The target was an ester cyclase from Acidimicrobiales.

Target sequence: MSSNDSDKIRLVEEHYQSFWHGNLDDFDQQLSPDFVDESAPPGARQGPLGVKEWAAVARSVFSPMAVTIDDAMVADNVVVVHARWRGRQVVEFMGRQPADGDITFGGIVVWQFGDDGRIARRTAFFDPQTAMKVVPA

Starting minibinder: MARVEFEKIRTRESIKRFLEIAEDILDSLLAALDGEDGEDDDDVDFLKKVARAAEKFIRRLKRLLGRRR

All structures and changes in binding described here were computed, not measured.

## Round 1: Phe57

Valine in place of the binder's Phe57 made predicted binding far weaker and was dropped. From helix 2, the ring had covered the target's Val80, Ile108, Val110 and Phe125. The variant had no reliable pose, probably because valine was too short to span this hydrophobic patch.

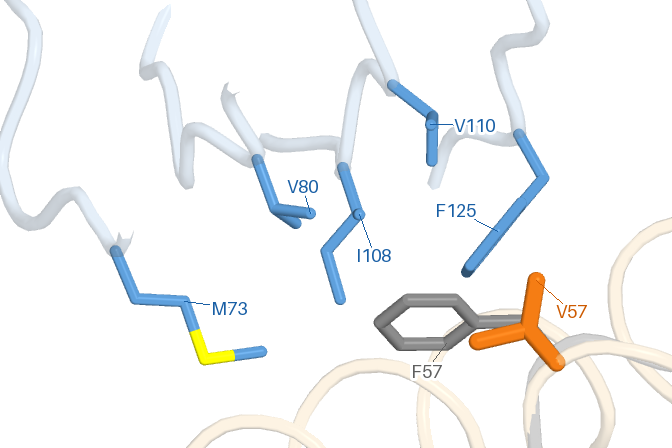
Valine (orange) in place of Phe57 (gray), overlaid on the earlier pose, with target Val80, Ile108, Val110 and Phe125 (blue). These views use one predicted model apiece and draw its polar contacts as dashes; some don't hold up in repeat predictions, and the text doesn't count them.

## Round 2: Lys49

Tyrosine in place of Lys49 was strongly disfavored by the calculation. The helix 2 lysine had rested against Ser39 in a target loop, whereas the variant could not be placed with confidence. A rigid ring may have suited that loop less than a flexible chain.

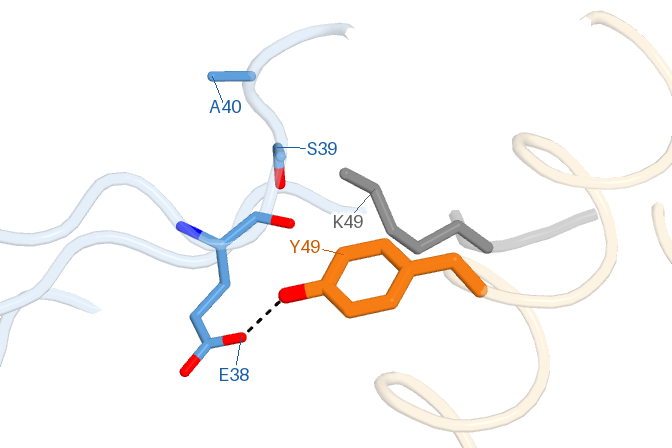
Tyrosine in place of Lys49, with target Glu38, Ser39 and Ala40.

## Round 3: Phe46

With leucine in place of Phe46, computed binding went down sharply. This helix 2 ring had lain against the target's Pro41 and Pro42, and without it the pose became uncertain. Prolines stack well on aromatic faces, which leucine lacks.

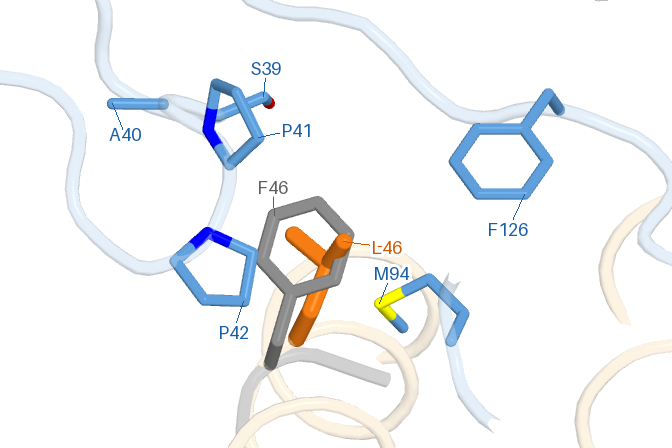
Leucine in place of Phe46, overlaid near target Pro41 and Pro42.

## Round 4: Phe18

Lysine in place of Phe18 was expected to hurt badly. From helix 1, the phenylalanine had nestled among the target's Asp71, Ala72, Met73, Val80, Val81, His82 and Ile108. No convincing complex remained, plausibly because burying a charge there was costly.

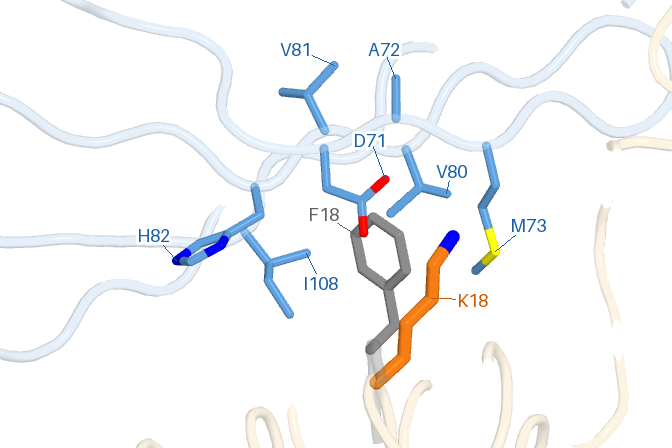
Lysine in place of Phe18, overlaid near target Met73, Val80, His82 and Ile108.

## Round 5: Arg60

Phenylalanine in place of Arg60 left predicted binding about the same. The helix 2 arginine had no steady partner, while the ring reached target Val78. Elsewhere, binder Ile15 met target Met73, binder Leu64 met target Ala75, and binder Arg67 formed a salt bridge with target Asp76. Why these additions brought no gain was unclear, and the starting design stayed.

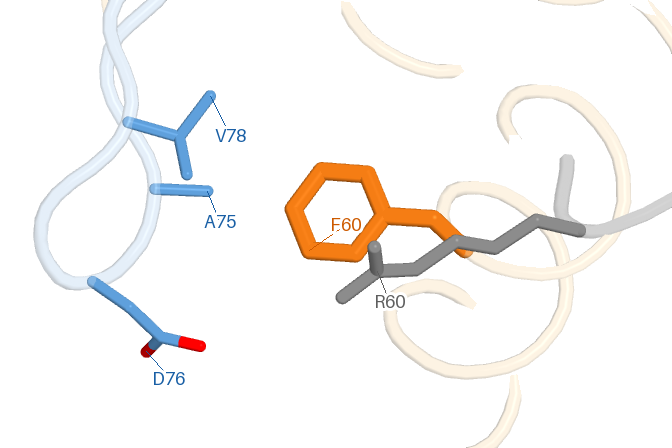
Phenylalanine in place of Arg60, with target Ala75, Asp76 and Val78.

## Round 6: Arg17

The calculation heavily disfavored glutamate in place of Arg17. The helix 1 arginine had formed a salt bridge with the target's Asp71. Reversing the charge presumably turned attraction into repulsion, and no dependable pose emerged.

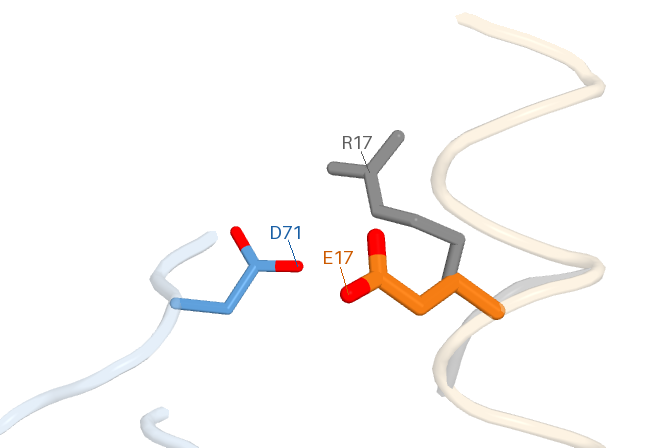
Glutamate in place of Arg17, overlaid near target Asp71.

## Round 7: Asp43

Serine in place of Asp43 made little difference to computed binding and was not kept. Either side chain on helix 2 only grazed the target's Met94, suggesting that the charge mattered little here.

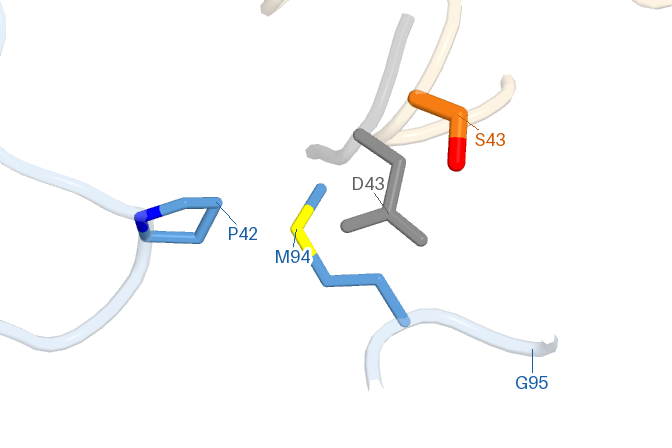
Serine in place of Asp43, with target Pro42, Met94 and Gly95.

## Round 8: Ser14

Arginine in place of Ser14 made predicted binding stronger, giving a new best design so far. The helix 1 serine had merely brushed the target's Met73. Arginine lay against that methionine, formed a salt bridge with target Asp71 and donated a hydrogen bond to the backbone of target Ala72. Its reach and charged tip probably both contributed.

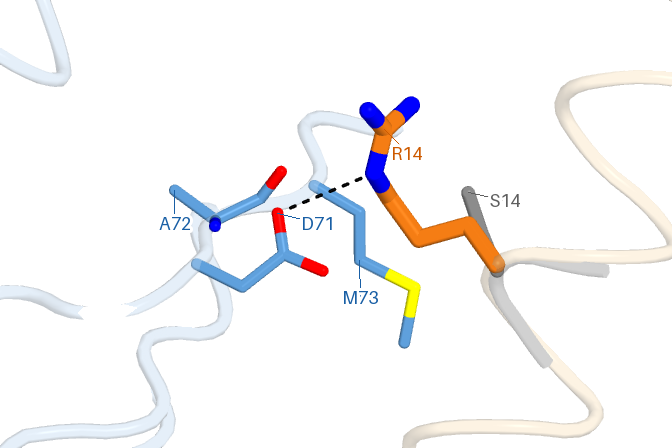
Arginine in place of Ser14, with target Asp71, Ala72 and Met73.

## Round 9: Lys49

Tryptophan in place of Lys49, in the design now carrying Arg14, sent computed binding steeply down. In that design, lysine had touched target Ser39 and hydrogen-bonded to the backbone of target Ala40. Tryptophan leaned on the target's Glu38 and Ser39 but lost the hydrogen bond. Although binder Arg14 gained packing against target Asp71, the binder's Phe46 and Leu61 parted from the target's Pro42 and Met73, respectively. The bulky ring seemed to unsettle helix 2.

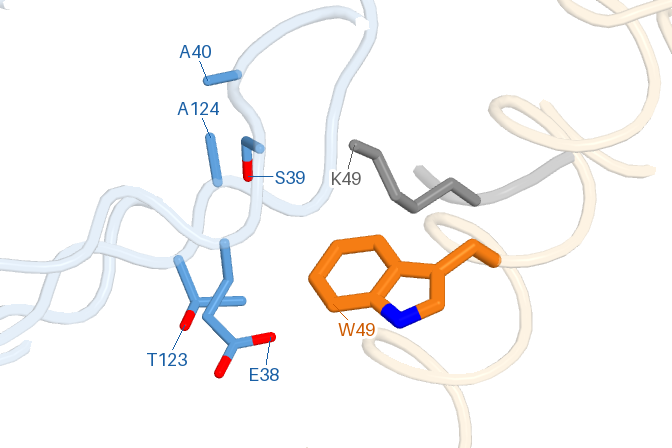
Tryptophan in place of Lys49, with target Glu38, Ser39 and Ala40.

## Round 10: Arg14

Isoleucine in place of Arg14 was expected to hurt greatly, and the binder's position became uncertain. Isoleucine might suit the target's Met73, but it had no means of replacing arginine's polar links to target Asp71 and Ala72.

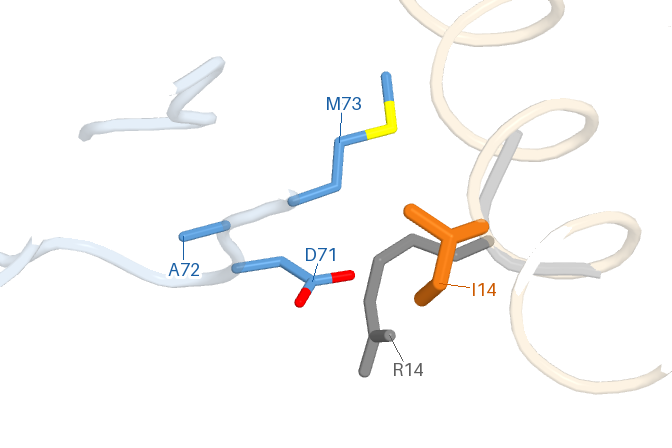
Isoleucine in place of Arg14, overlaid near target Asp71, Ala72 and Met73.

## Round 11: Asp43

With glutamate in place of Asp43, predicted binding was essentially unchanged. Aspartate had no lasting target contact in the best design so far, whereas the longer glutamate reached target Met94. That peripheral touch apparently added little, and aspartate stayed.

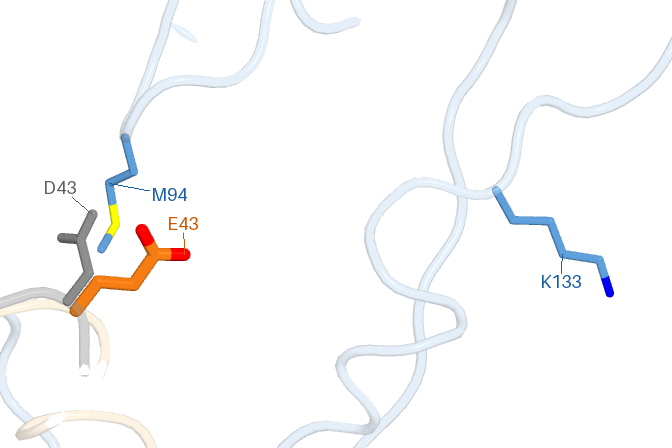
Glutamate in place of Asp43, with target Met94 and Lys133.

## Round 12: Arg14

Tyrosine in place of Arg14 gave much weaker predicted binding and no trustworthy pose. Tyrosine can both pack and donate a hydrogen bond, but it lacks a positive charge, so losing the salt bridge to target Asp71 was a likely cause.

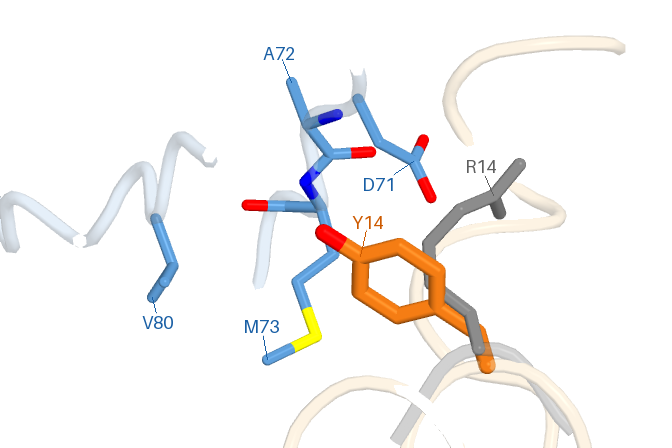
Tyrosine in place of Arg14, overlaid near target Asp71, Ala72 and Met73.

## Round 13: Arg14

Tryptophan in place of Arg14 was strongly disfavored by the calculation, leaving the complex poorly defined. A broad ring apparently could not substitute for arginine's slender chain beside target Met73 and its charge beside Asp71. Arg14 was retained.

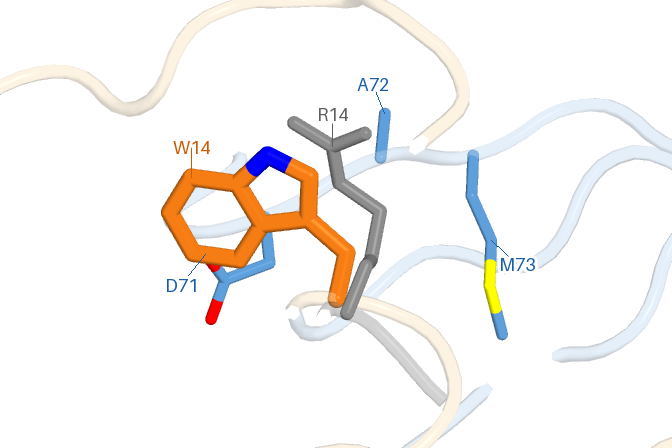
Tryptophan in place of Arg14, with target Asp71, Ala72 and Met73.

## Round 14: Leu29

With glycine in place of Leu29, computed binding went far down. Leucine had rested on Pro128 in a target loop, and the variant found no secure placement. Glycine removed that nonpolar side chain and may also have loosened helix 1.

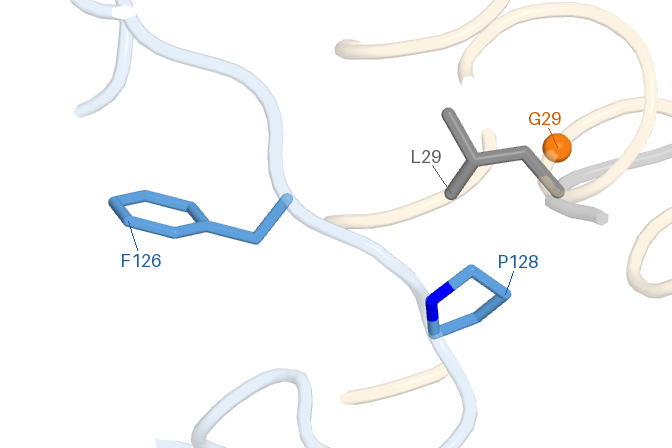
Glycine in place of Leu29, overlaid near target Phe126 and Pro128.

## Round 15: Lys49

Tyrosine in place of Lys49, this time alongside Arg14, was again expected to hurt severely. Lysine's contacts with target Ser39 and Ala40 gave way to packing against target Glu38 and a hydrogen bond to its backbone. The binder shifted, and its Phe46 lost the target's Pro41 and Pro42. Accommodating the ring seemed to cost more than the new contacts returned.

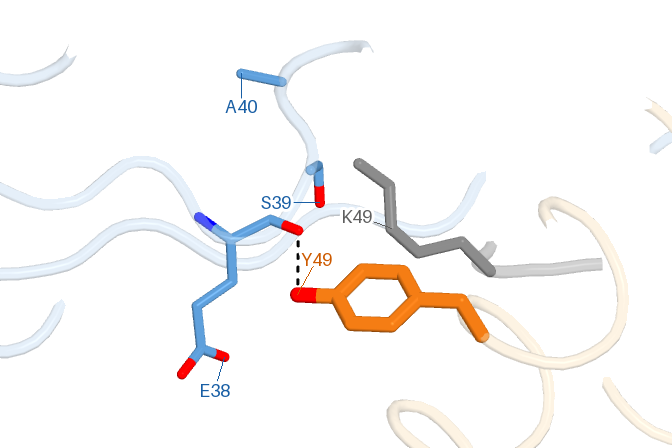
Tyrosine in place of Lys49, with target Glu38, Ser39 and Ala40.

## Round 16: Phe57

Tryptophan in place of Phe57 left predicted binding much weaker, with no well-defined pose. Phenylalanine had fitted over the target's Val80, Ile108, Val110 and Phe125. Since the smaller valine also fared poorly, this patch appeared to select for size and shape as well as hydrophobicity.

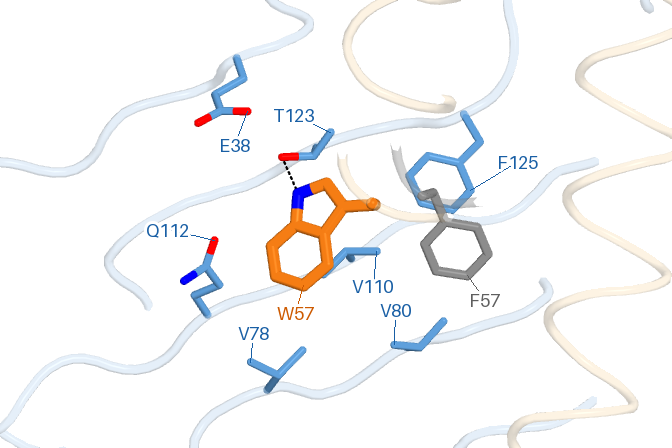
Tryptophan in place of Phe57, with target Val80, Val110 and Phe125.

## Round 17: Phe18

Valine in place of Phe18 was heavily disfavored by the calculation, and the binder could not be reliably positioned. Unlike the earlier lysine, this swap added no charge. The shared problem was therefore probably the loss of the ring's broad footprint around the target's Met73, Val80, His82 and Ile108.

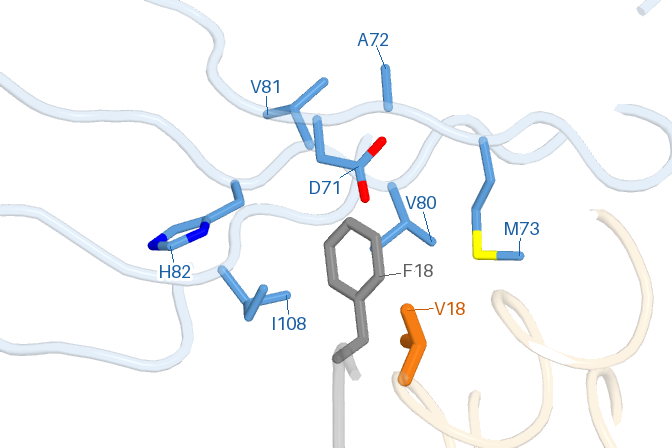
Valine in place of Phe18, with target Met73, Val80, His82 and Ile108.

## Round 18: Val50

With methionine in place of Val50, computed binding went up, and the swap was kept. From helix 2, valine had reached only the target's Phe125, while methionine also reached Phe126. Binder Leu47 gained a contact with target Pro128 as well. The longer, flexible side chain probably followed this aromatic stretch of strand more closely.

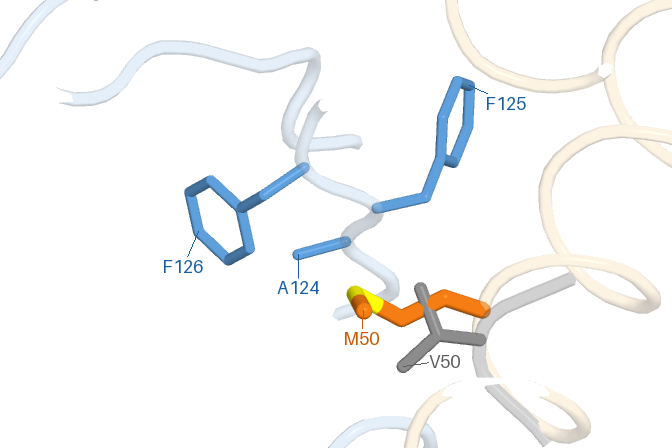
Methionine in place of Val50, with target Ala124, Phe125 and Phe126.

## What the predictions favored

The best design overall carried arginine in place of Ser14 and methionine in place of Val50, and its interface was predicted with confidence.

Final sequence: MARVEFEKIRTRERIKRFLEIAEDILDSLLAALDGEDGEDDDDVDFLKKMARAAEKFIRRLKRLLGRRR

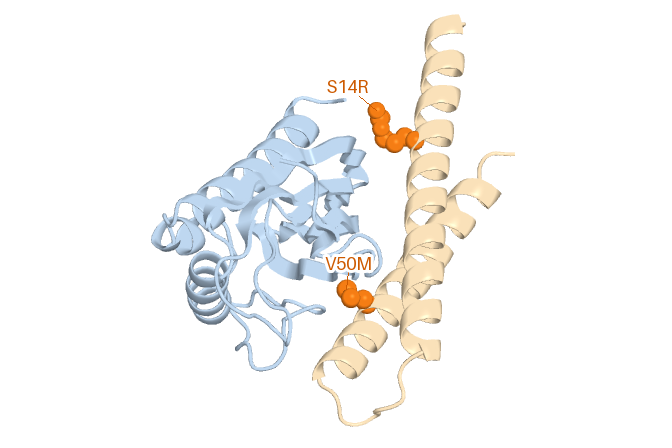
The final complex, with the target pale blue, the binder pale orange and its Arg14 and Met50 side chains as orange spheres.

The predictions favored a binder that covered the target's strands with well-fitted nonpolar side chains: phenylalanine at binder positions 18 and 57, over target Val80 and Ile108, and methionine at 50, against target Phe125 and Phe126. They also favored arginines at 14 and 17, both paired with target Asp71. Along the target's loops, they preferred the binder's Leu29 at target Pro128 and its flexible Lys49 at target Ser39 and Ala40. Phenylalanine was preferred to leucine at binder position 46, although its proline contacts did not appear in the final interface.

On the binder, the calculations argued against shrinking Phe18, Leu29 or Phe57, enlarging Phe57, putting a charge at 18, removing the positive charge at 14, reversing it at 17, or placing an aromatic ring at 49. Extra contacts from positions 43 and 60 brought no clear predicted benefit.